Substitutions in a minibinder against Protein preY, mitochondrial

The target is Protein preY, mitochondrial, and the binder is a 93-residue minibinder.

Target sequence: MKTDLLDIIACPVCKGPLTLHGDSVAPDDAPDAGEVLTGTLTCSECNERYPIAEGIPNLLPPDMRDAEAGAGR

Starting binder sequence: SKLLKEYFFKILKEIEALAELEEKGEISLSEGYDILIEMAIDLYKEVEKENKNLSSVSRQFFKVIFRMIKSAKRGGNSLKVVYDIIEIYYERQ

Both the structures and the binding outcomes described here are computed predictions, not laboratory measurements.

The first candidate carries Phe61→Leu + Val81→Lys + Tyr89→Gln. It is expected to be a stronger binder than the starting design, so it becomes the reference. On helix 3, Phe61 packs against the target's Leu5, Ile8 and Ile9, whereas Leu61 keeps only Ile8. On helix 4, Lys81 still packs on the target's Met64, as Val81 does. Gln89 gives up Tyr89's packing on Ile9 but keeps a side-chain hydrogen bond to the backbone of Ala10. Nearby, the binder's Gln60 gains a hydrogen bond to the target's Asp4. The contacts shrink overall, so they do not clearly explain the gain, and the three changes cannot be credited separately.

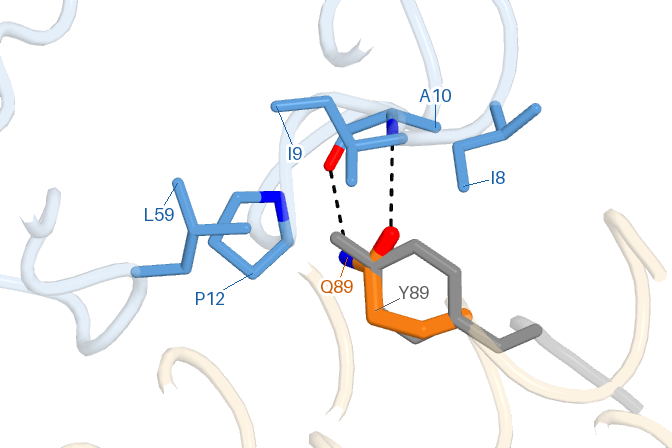
Tyr89→Gln near the target's Ile8, Ile9 and Ala10, with the old side chain in gray, the new one in orange and the target's residues in blue. Only one of the repeated predictions is pictured each time, with dashes for its possible hydrogen bonds; the text counts only contacts that most of the models share.

The next candidate adds Ser71→Asn + Gln93→Phe to that reference. The modelled interaction gets much weaker, and the reference stays. Ser71, on helix 3, hydrogen-bonds to the target's Asn58; Asn71 makes only faint contact with Asn58 and Leu60. Gln93, at the end of the chain, hydrogen-bonds to the backbone of Ile8, while Phe93 settles against nothing on the target. A likely reason is the loss of both hydrogen bonds, the second because a phenylalanine side chain cannot form one of this kind.

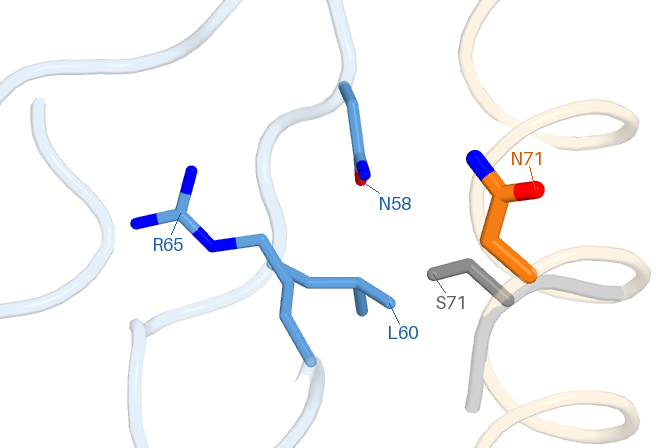
Ser71→Asn beside the target's Asn58, Leu60 and Arg65.

Lys63→Val + Val64→Glu changes two neighbors on helix 3. This pair is expected to hurt binding badly, and the reference is unchanged. Lys63 packs on the target's Ile56, a contact Val63 does not hold. Val64 packs on Pro57 and Leu59; Glu64 retains only Pro57. The binder's Arg67 also loses its hydrogen bonds to the backbone of Ala53 and Ile56. Placing a charged glutamate beside nonpolar residues probably contributes.

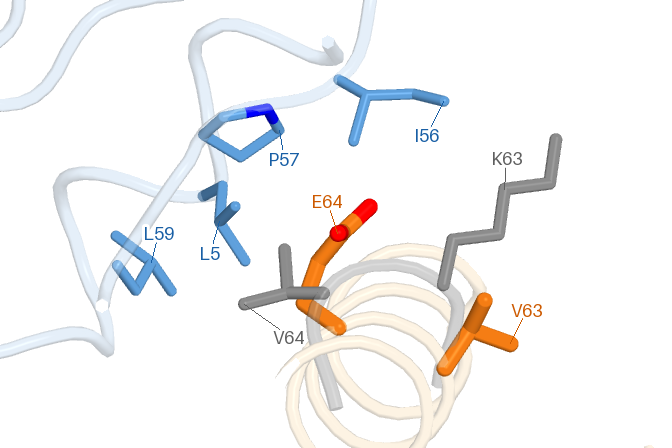
Lys63→Val and Val64→Glu near the target's Ile56, Pro57 and Leu59.

In the candidate with Val57→Tyr + Asn77→Arg, affinity is expected to be reduced, so the reference stands. Val57, on helix 3, packs on the target's Asp4, Leu5 and Ile8, and Tyr57 loses Leu5. In the loop before helix 4, Arg77 keeps what Asn77 has: packing on Met64 and a hydrogen bond to its backbone. The binder's Ile85 loses Pro12, while its Ser56 gains a hydrogen bond to Asp4. Tyrosine's greater bulk may suit the space at position 57 poorly.

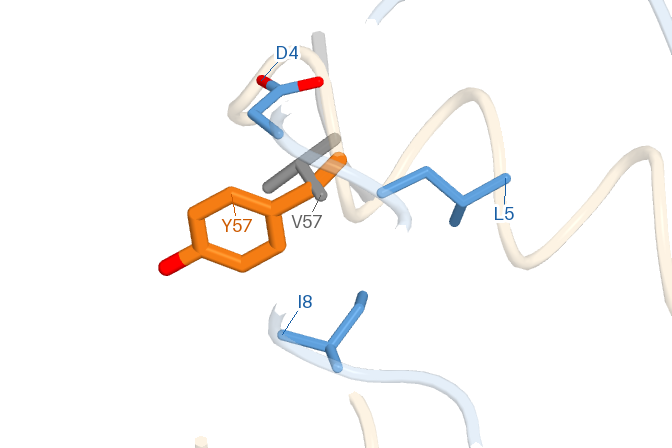
Val57→Tyr near the target's Asp4, Leu5 and Ile8.

Val64→Leu + Met68→Phe + Lys81→Ile comes next. It is expected to be a much weaker binder than the reference, which is kept. Leu64 holds Pro57 and Leu59 and adds the target's Ile9. Phe68, further along helix 3, keeps Leu60 but loses Leu59, and Ile81 still packs on Met64. The binder's Arg67 no longer packs on Asn58. The rigid ring of Phe68 may adapt less well to the two leucines than methionine's flexible chain, though these modest shifts hardly account for so large a drop.

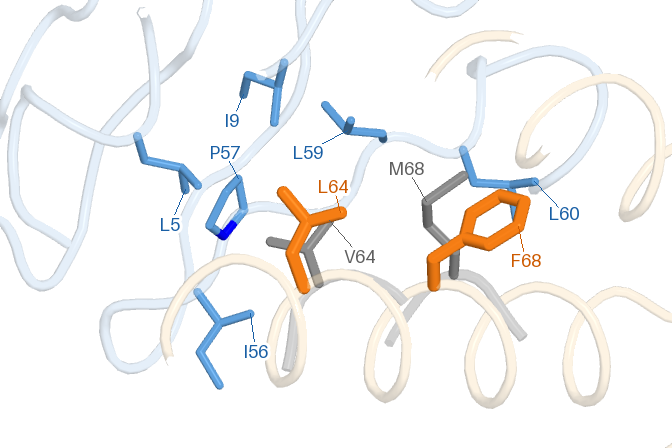
Val64→Leu and Met68→Phe near the target's Ile9, Pro57, Leu59 and Leu60.

The candidate with Gly75→Asn + Gln89→Asp is predicted to bind less well than the reference, which remains in place. Gly75, at the end of helix 3, shares a backbone-to-backbone hydrogen bond with the target's Glu68. Asn75 instead uses its side chain to hydrogen-bond to the backbone of Asp63 and Met64, and packs on Met64 and Arg65. Asp89 loses the hydrogen bond to Ala10's backbone, probably because its side chain is shorter than glutamine's. The binder's Arg92 also loses its hydrogen bond to the backbone of Asp7. The new contacts around position 75 do not rescue the pair.

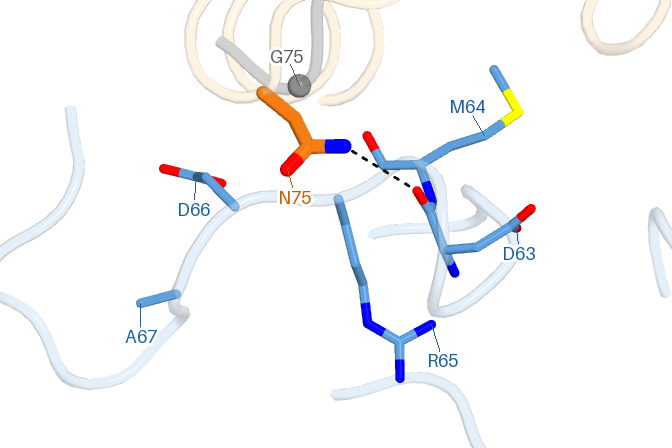
Gly75→Asn near the target's Asp63, Met64 and Arg65.

With Leu4→Met + Arg92→Phe, the modelled interaction is about as strong as before, and the reference is retained. Leu4, on helix 1, has only marginal contact with the target's Ile8, and Met4 has none. Arg92, near the end of helix 4, packs on Ile8, Ile9 and Ala10 and hydrogen-bonds to the backbone of Asp7. Phe92 preserves the packing without the hydrogen bond, which suggests that this bond is not decisive.

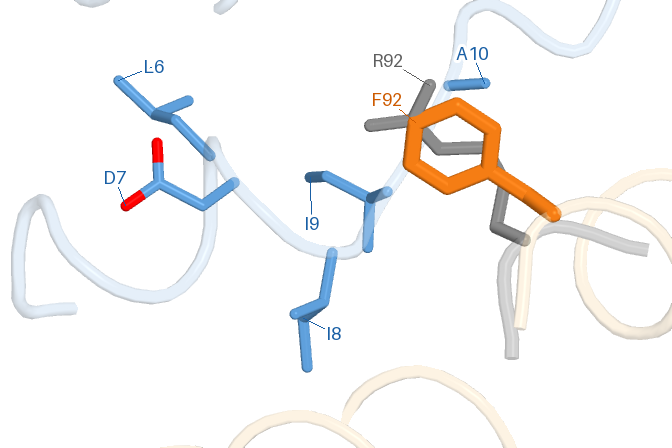
Arg92→Phe near the target's Asp7, Ile8, Ile9 and Ala10.

Ser56→Gly + Gly76→Ser + Ile85→Tyr also leaves the predicted affinity essentially level, and the reference does not change. Position 56 has only light contact with the target's Lys2 either way, and position 76 touches nothing on the target. On helix 4, Tyr85 keeps Ile85's packing on Pro12, Pro61 and Met64 and adds Leu60. The binder's Gln60 exchanges its hydrogen bond to Asp4 for one to the target's Glu35. Tyrosine's largely nonpolar ring appears tolerable in this greasy patch.

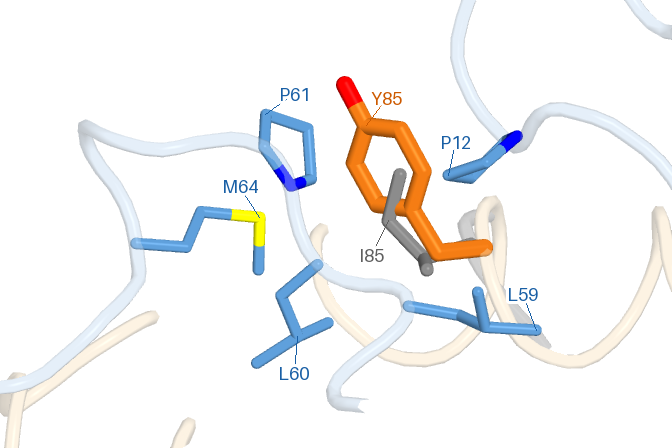
Ile85→Tyr near the target's Pro12, Leu60, Pro61 and Met64.

Ser56→Gln + Met68→Tyr + Arg92→Tyr is the following candidate. It is expected to reduce affinity sharply, leaving the reference as it was. Gln56 now packs on the target's Lys2, Tyr68 keeps both Leu59 and Leu60, and Tyr92 keeps Ile8, Ile9 and Ala10 but not the hydrogen bond to Asp7's backbone. Gln60 again trades Asp4 for Glu35. Contacts are mostly preserved, so they do not explain the size of the loss.

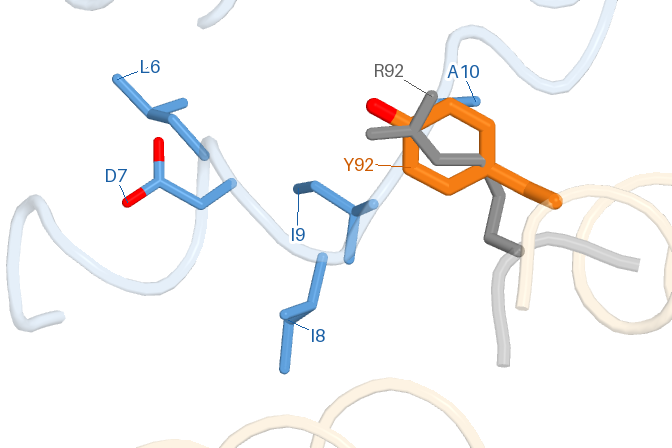
Arg92→Tyr, here alongside Ser56→Gln and Met68→Tyr, near the target's Asp7, Ile8 and Ile9.

Val57→Trp + Ser71→Leu + Arg92→Tyr is also predicted to be far weaker than the reference, which is kept. Trp57 loses the target's Leu5. Leu71 packs on Asn58 and Leu60 but gives up serine's hydrogen bond to Asn58, and Tyr92 again lacks the bond to Asp7's backbone. Elsewhere, the binder's Met68 loses Leu60 and its Arg67 loses packing on Asn58. One plausible cost is that leucine's nonpolar side chain cannot satisfy the polar Asn58.

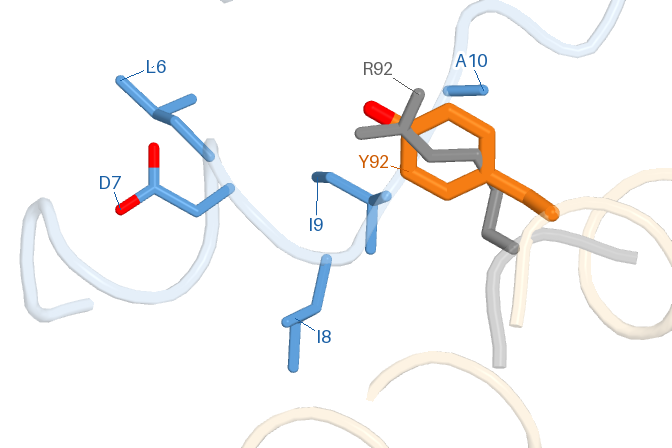
Arg92→Tyr, here alongside Val57→Trp and Ser71→Leu, near the target's Asp7, Ile8 and Ile9.

The candidate carrying Lys63→Leu + Met68→Ile + Asn77→Tyr is expected to be a weaker binder, so the reference holds. Leu63 still packs on the target's Ile56. Ile68 keeps Leu59 but drops Leu60, perhaps because it is shorter than methionine. Tyr77 hydrogen-bonds to the backbone of both Asp63 and Met64 and adds packing on Ala67. Those gains do not offset whatever the combination costs.

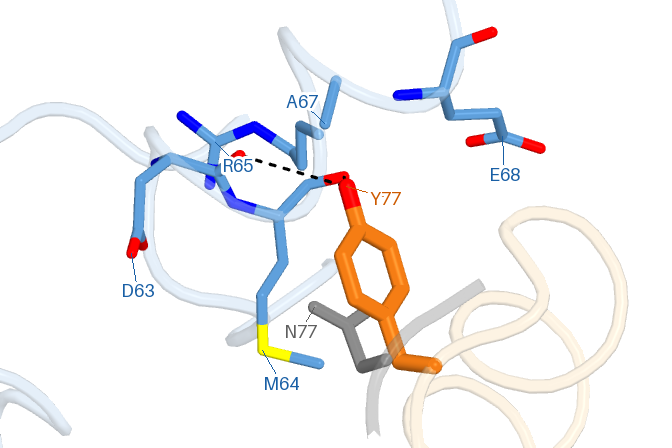
Asn77→Tyr near the target's Asp63, Met64 and Ala67.

Val57→Gly + Leu61→Trp + Ser71→Glu makes the modelled interaction much weaker, and the reference stays. Gly57 has no side chain to pack on Asp4, Leu5 and Ile8, leaving only a backbone hydrogen bond to Asp4. Trp61 still reaches Ile8. Glu71 packs on Asn58 and Leu60 without serine's hydrogen bond to Asn58. Losing the valine side chain is a probable part of the damage, but the three effects are not separated.

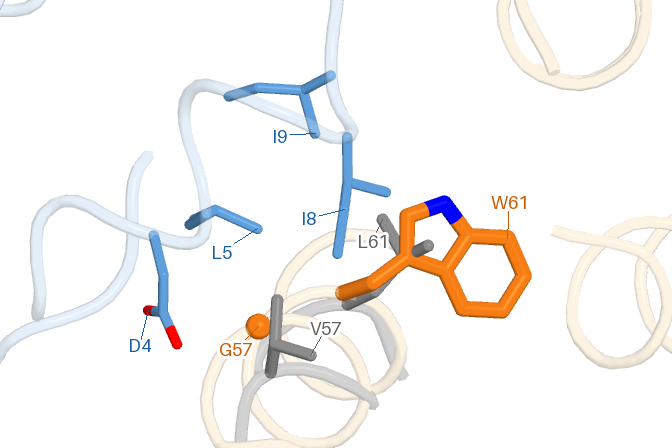
Val57→Gly and Leu61→Trp near the target's Asp4, Leu5 and Ile8.

Leu61→Phe + Lys81→His restores the starting residue at position 61. It is expected to hurt, and Leu61 and Lys81 remain in the reference. Phe61 regains packing on the target's Leu5 and Ile9 as well as Ile8, and His81 still packs on Met64. However, the binder's Gln60 loses its hydrogen bond to Asp4, and its Met68 loses Leu60. Broader packing by the larger ring may come at the expense of its neighbors.

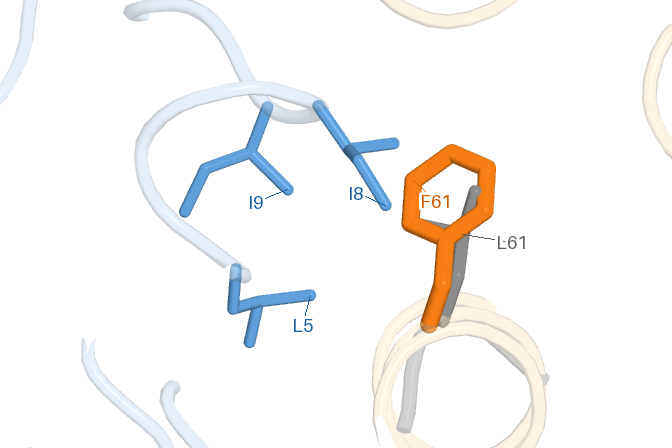
Leu61→Phe near the target's Leu5, Ile8 and Ile9.

The same Phe61 appears in Tyr7→Phe + Leu61→Phe + Ile88→Leu. The predicted affinity again falls, and the reference is untouched. Position 7, on helix 1, meets nothing on the target before or after. Leu88, on helix 4, keeps Ile88's packing on Pro12 and Lys15. Phe61 gains Leu5 and Ile9 while Gln60 loses Asp4 once more. The direct contacts, if anything, favor the candidate, so they leave the result largely unexplained.

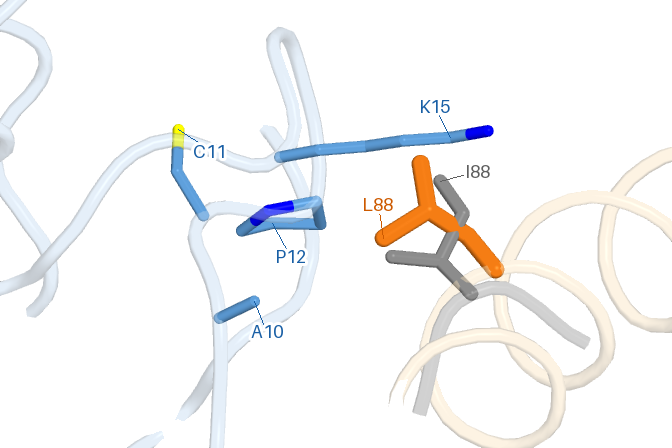
Ile88→Leu near the target's Pro12 and Lys15.

For Val57→Asp + Met68→Tyr + Glu91→Gln, the modelled interaction gets far weaker, and the reference remains. Asp57 sits close to the target's Asp4, a like charge, although its backbone hydrogen-bonds to that residue; packing on Leu5 is gone. Tyr68 keeps Leu59 and Leu60. Gln91, on helix 4, loses the salt bridge that Glu91 makes with Lys15. Unfavorable electrostatics is the likeliest common thread.

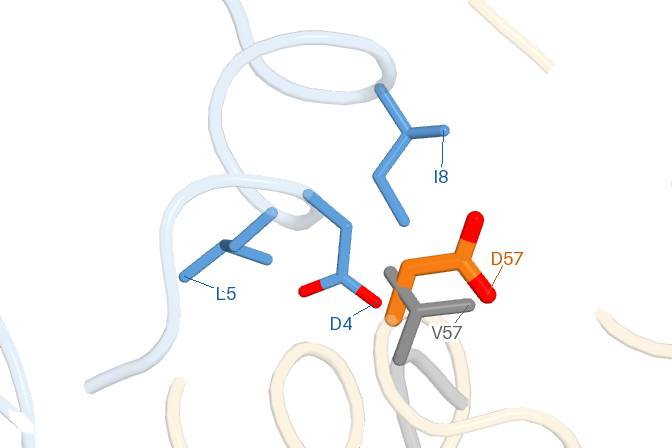
Val57→Asp near the target's Asp4, Leu5 and Ile8.

Ile85→Leu + Glu91→Met + Gln93→His is expected to reduce affinity, and the reference is kept. Leu85 holds Pro12, Pro61 and Met64 and adds Leu60. Met91 has no contact in place of the salt bridge with Lys15, and His93 packs on Ile8 rather than hydrogen-bonding to its backbone. The uncharged Met91 cannot replace glutamate's attraction to lysine, a probable contributor.

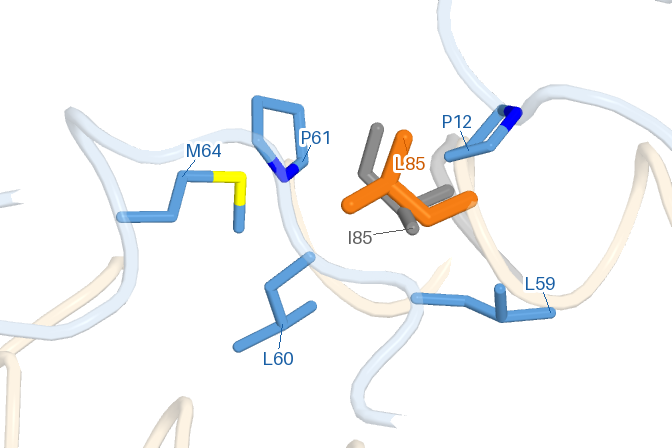
Ile85→Leu near the target's Pro12, Leu60, Pro61 and Met64.

The candidate with Glu6→Tyr + Arg92→Lys is expected to enhance affinity and becomes the new reference. Position 6, on helix 1, has no contact with the target before or after. Lys92 keeps Arg92's positive charge and its packing on Ile8 and Ile9, but loses Ala10 and the hydrogen bond to Asp7's backbone. The contacts do not explain the improvement, nor do they show which substitution is responsible.

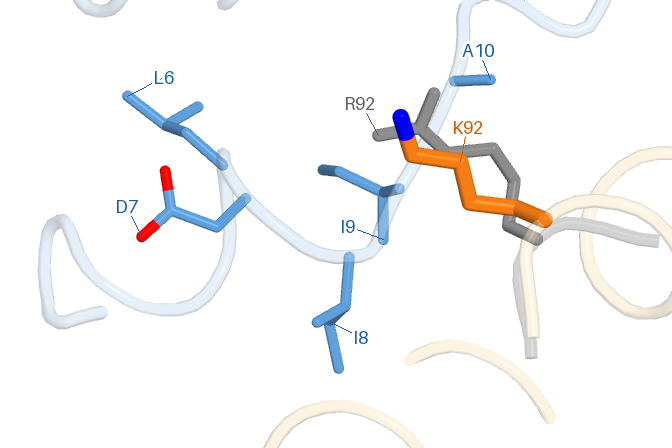
Arg92→Lys near the target's Asp7, Ile8, Ile9 and Ala10.

Leu54→Ala + Val64→Thr is tested on this newer reference. It is predicted to bind more weakly, so the reference stands. Position 54, in the loop before helix 3, does not touch the target in either form. Thr64 still packs on Pro57 and Leu59, but its polar hydroxyl may suit these nonpolar neighbors less well than valine does. The binder's Arg74 also comes close to the target's Arg73, a like charge.

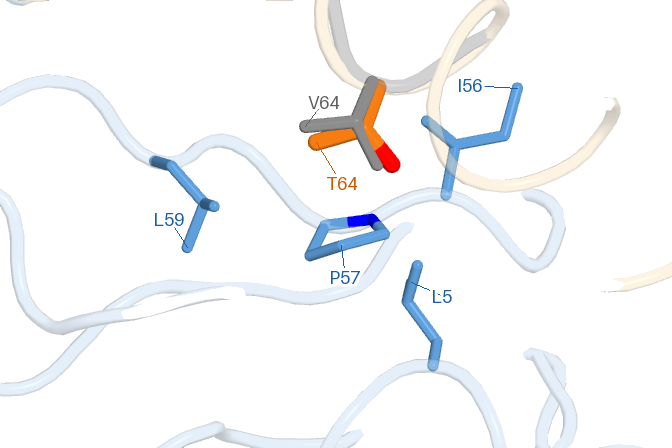
Val64→Thr near the target's Ile56, Pro57 and Leu59.

The best design overall therefore carries Glu6→Tyr + Phe61→Leu + Val81→Lys + Tyr89→Gln + Arg92→Lys relative to the start, and is predicted to bind more strongly than it.

Final binder sequence: SKLLKYYFFKILKEIEALAELEEKGEISLSEGYDILIEMAIDLYKEVEKENKNLSSVSRQLFKVIFRMIKSAKRGGNSLKKVYDIIEIQYEKQ

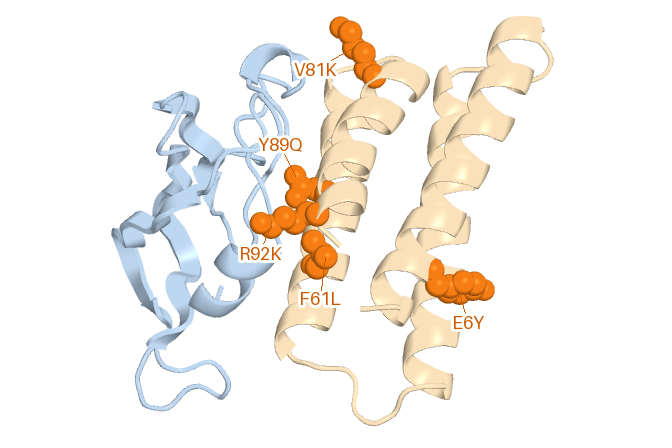
The whole final complex, with the target in pale blue, the binder in pale orange and the side chains that differ from the start as orange spheres.

For this target, the predictions favor a helix 3 whose side chains are matched closely to their neighbors. Val57 and Val64 are best left as compact, nonpolar residues, the first by Asp4 and Ile8, the second by Pro57 and Leu59; every replacement tried at either, whether larger, polar, charged or absent, came in a weaker candidate. Lys63 by Ile56 and the flexible Met68 over Leu59 and Leu60 also appear worth keeping. Ser71 offers a small hydrogen-bonding side chain to Asn58, and asparagine, leucine and glutamate all accompanied large losses. Leu61 is favored over phenylalanine, even though phenylalanine touches more of the target.

On helix 4 and at the chain's end, the favored features are Gln89 and Gln93 hydrogen-bonding to the backbone of Ala10 and Ile8, and Glu91 paired with Lys15. Position 85 wants a nonpolar surface against Pro12, Pro61 and Met64, and may tolerate tyrosine. Lysine at position 92 belongs to the best design, phenylalanine came out about even, and tyrosine appeared only in much weaker candidates. The things to avoid are negative charge near Asp4, loss of the partner to Lys15, and the assumption that more contacts mean a higher predicted affinity. Because every candidate combined substitutions, these single-position lessons remain tentative.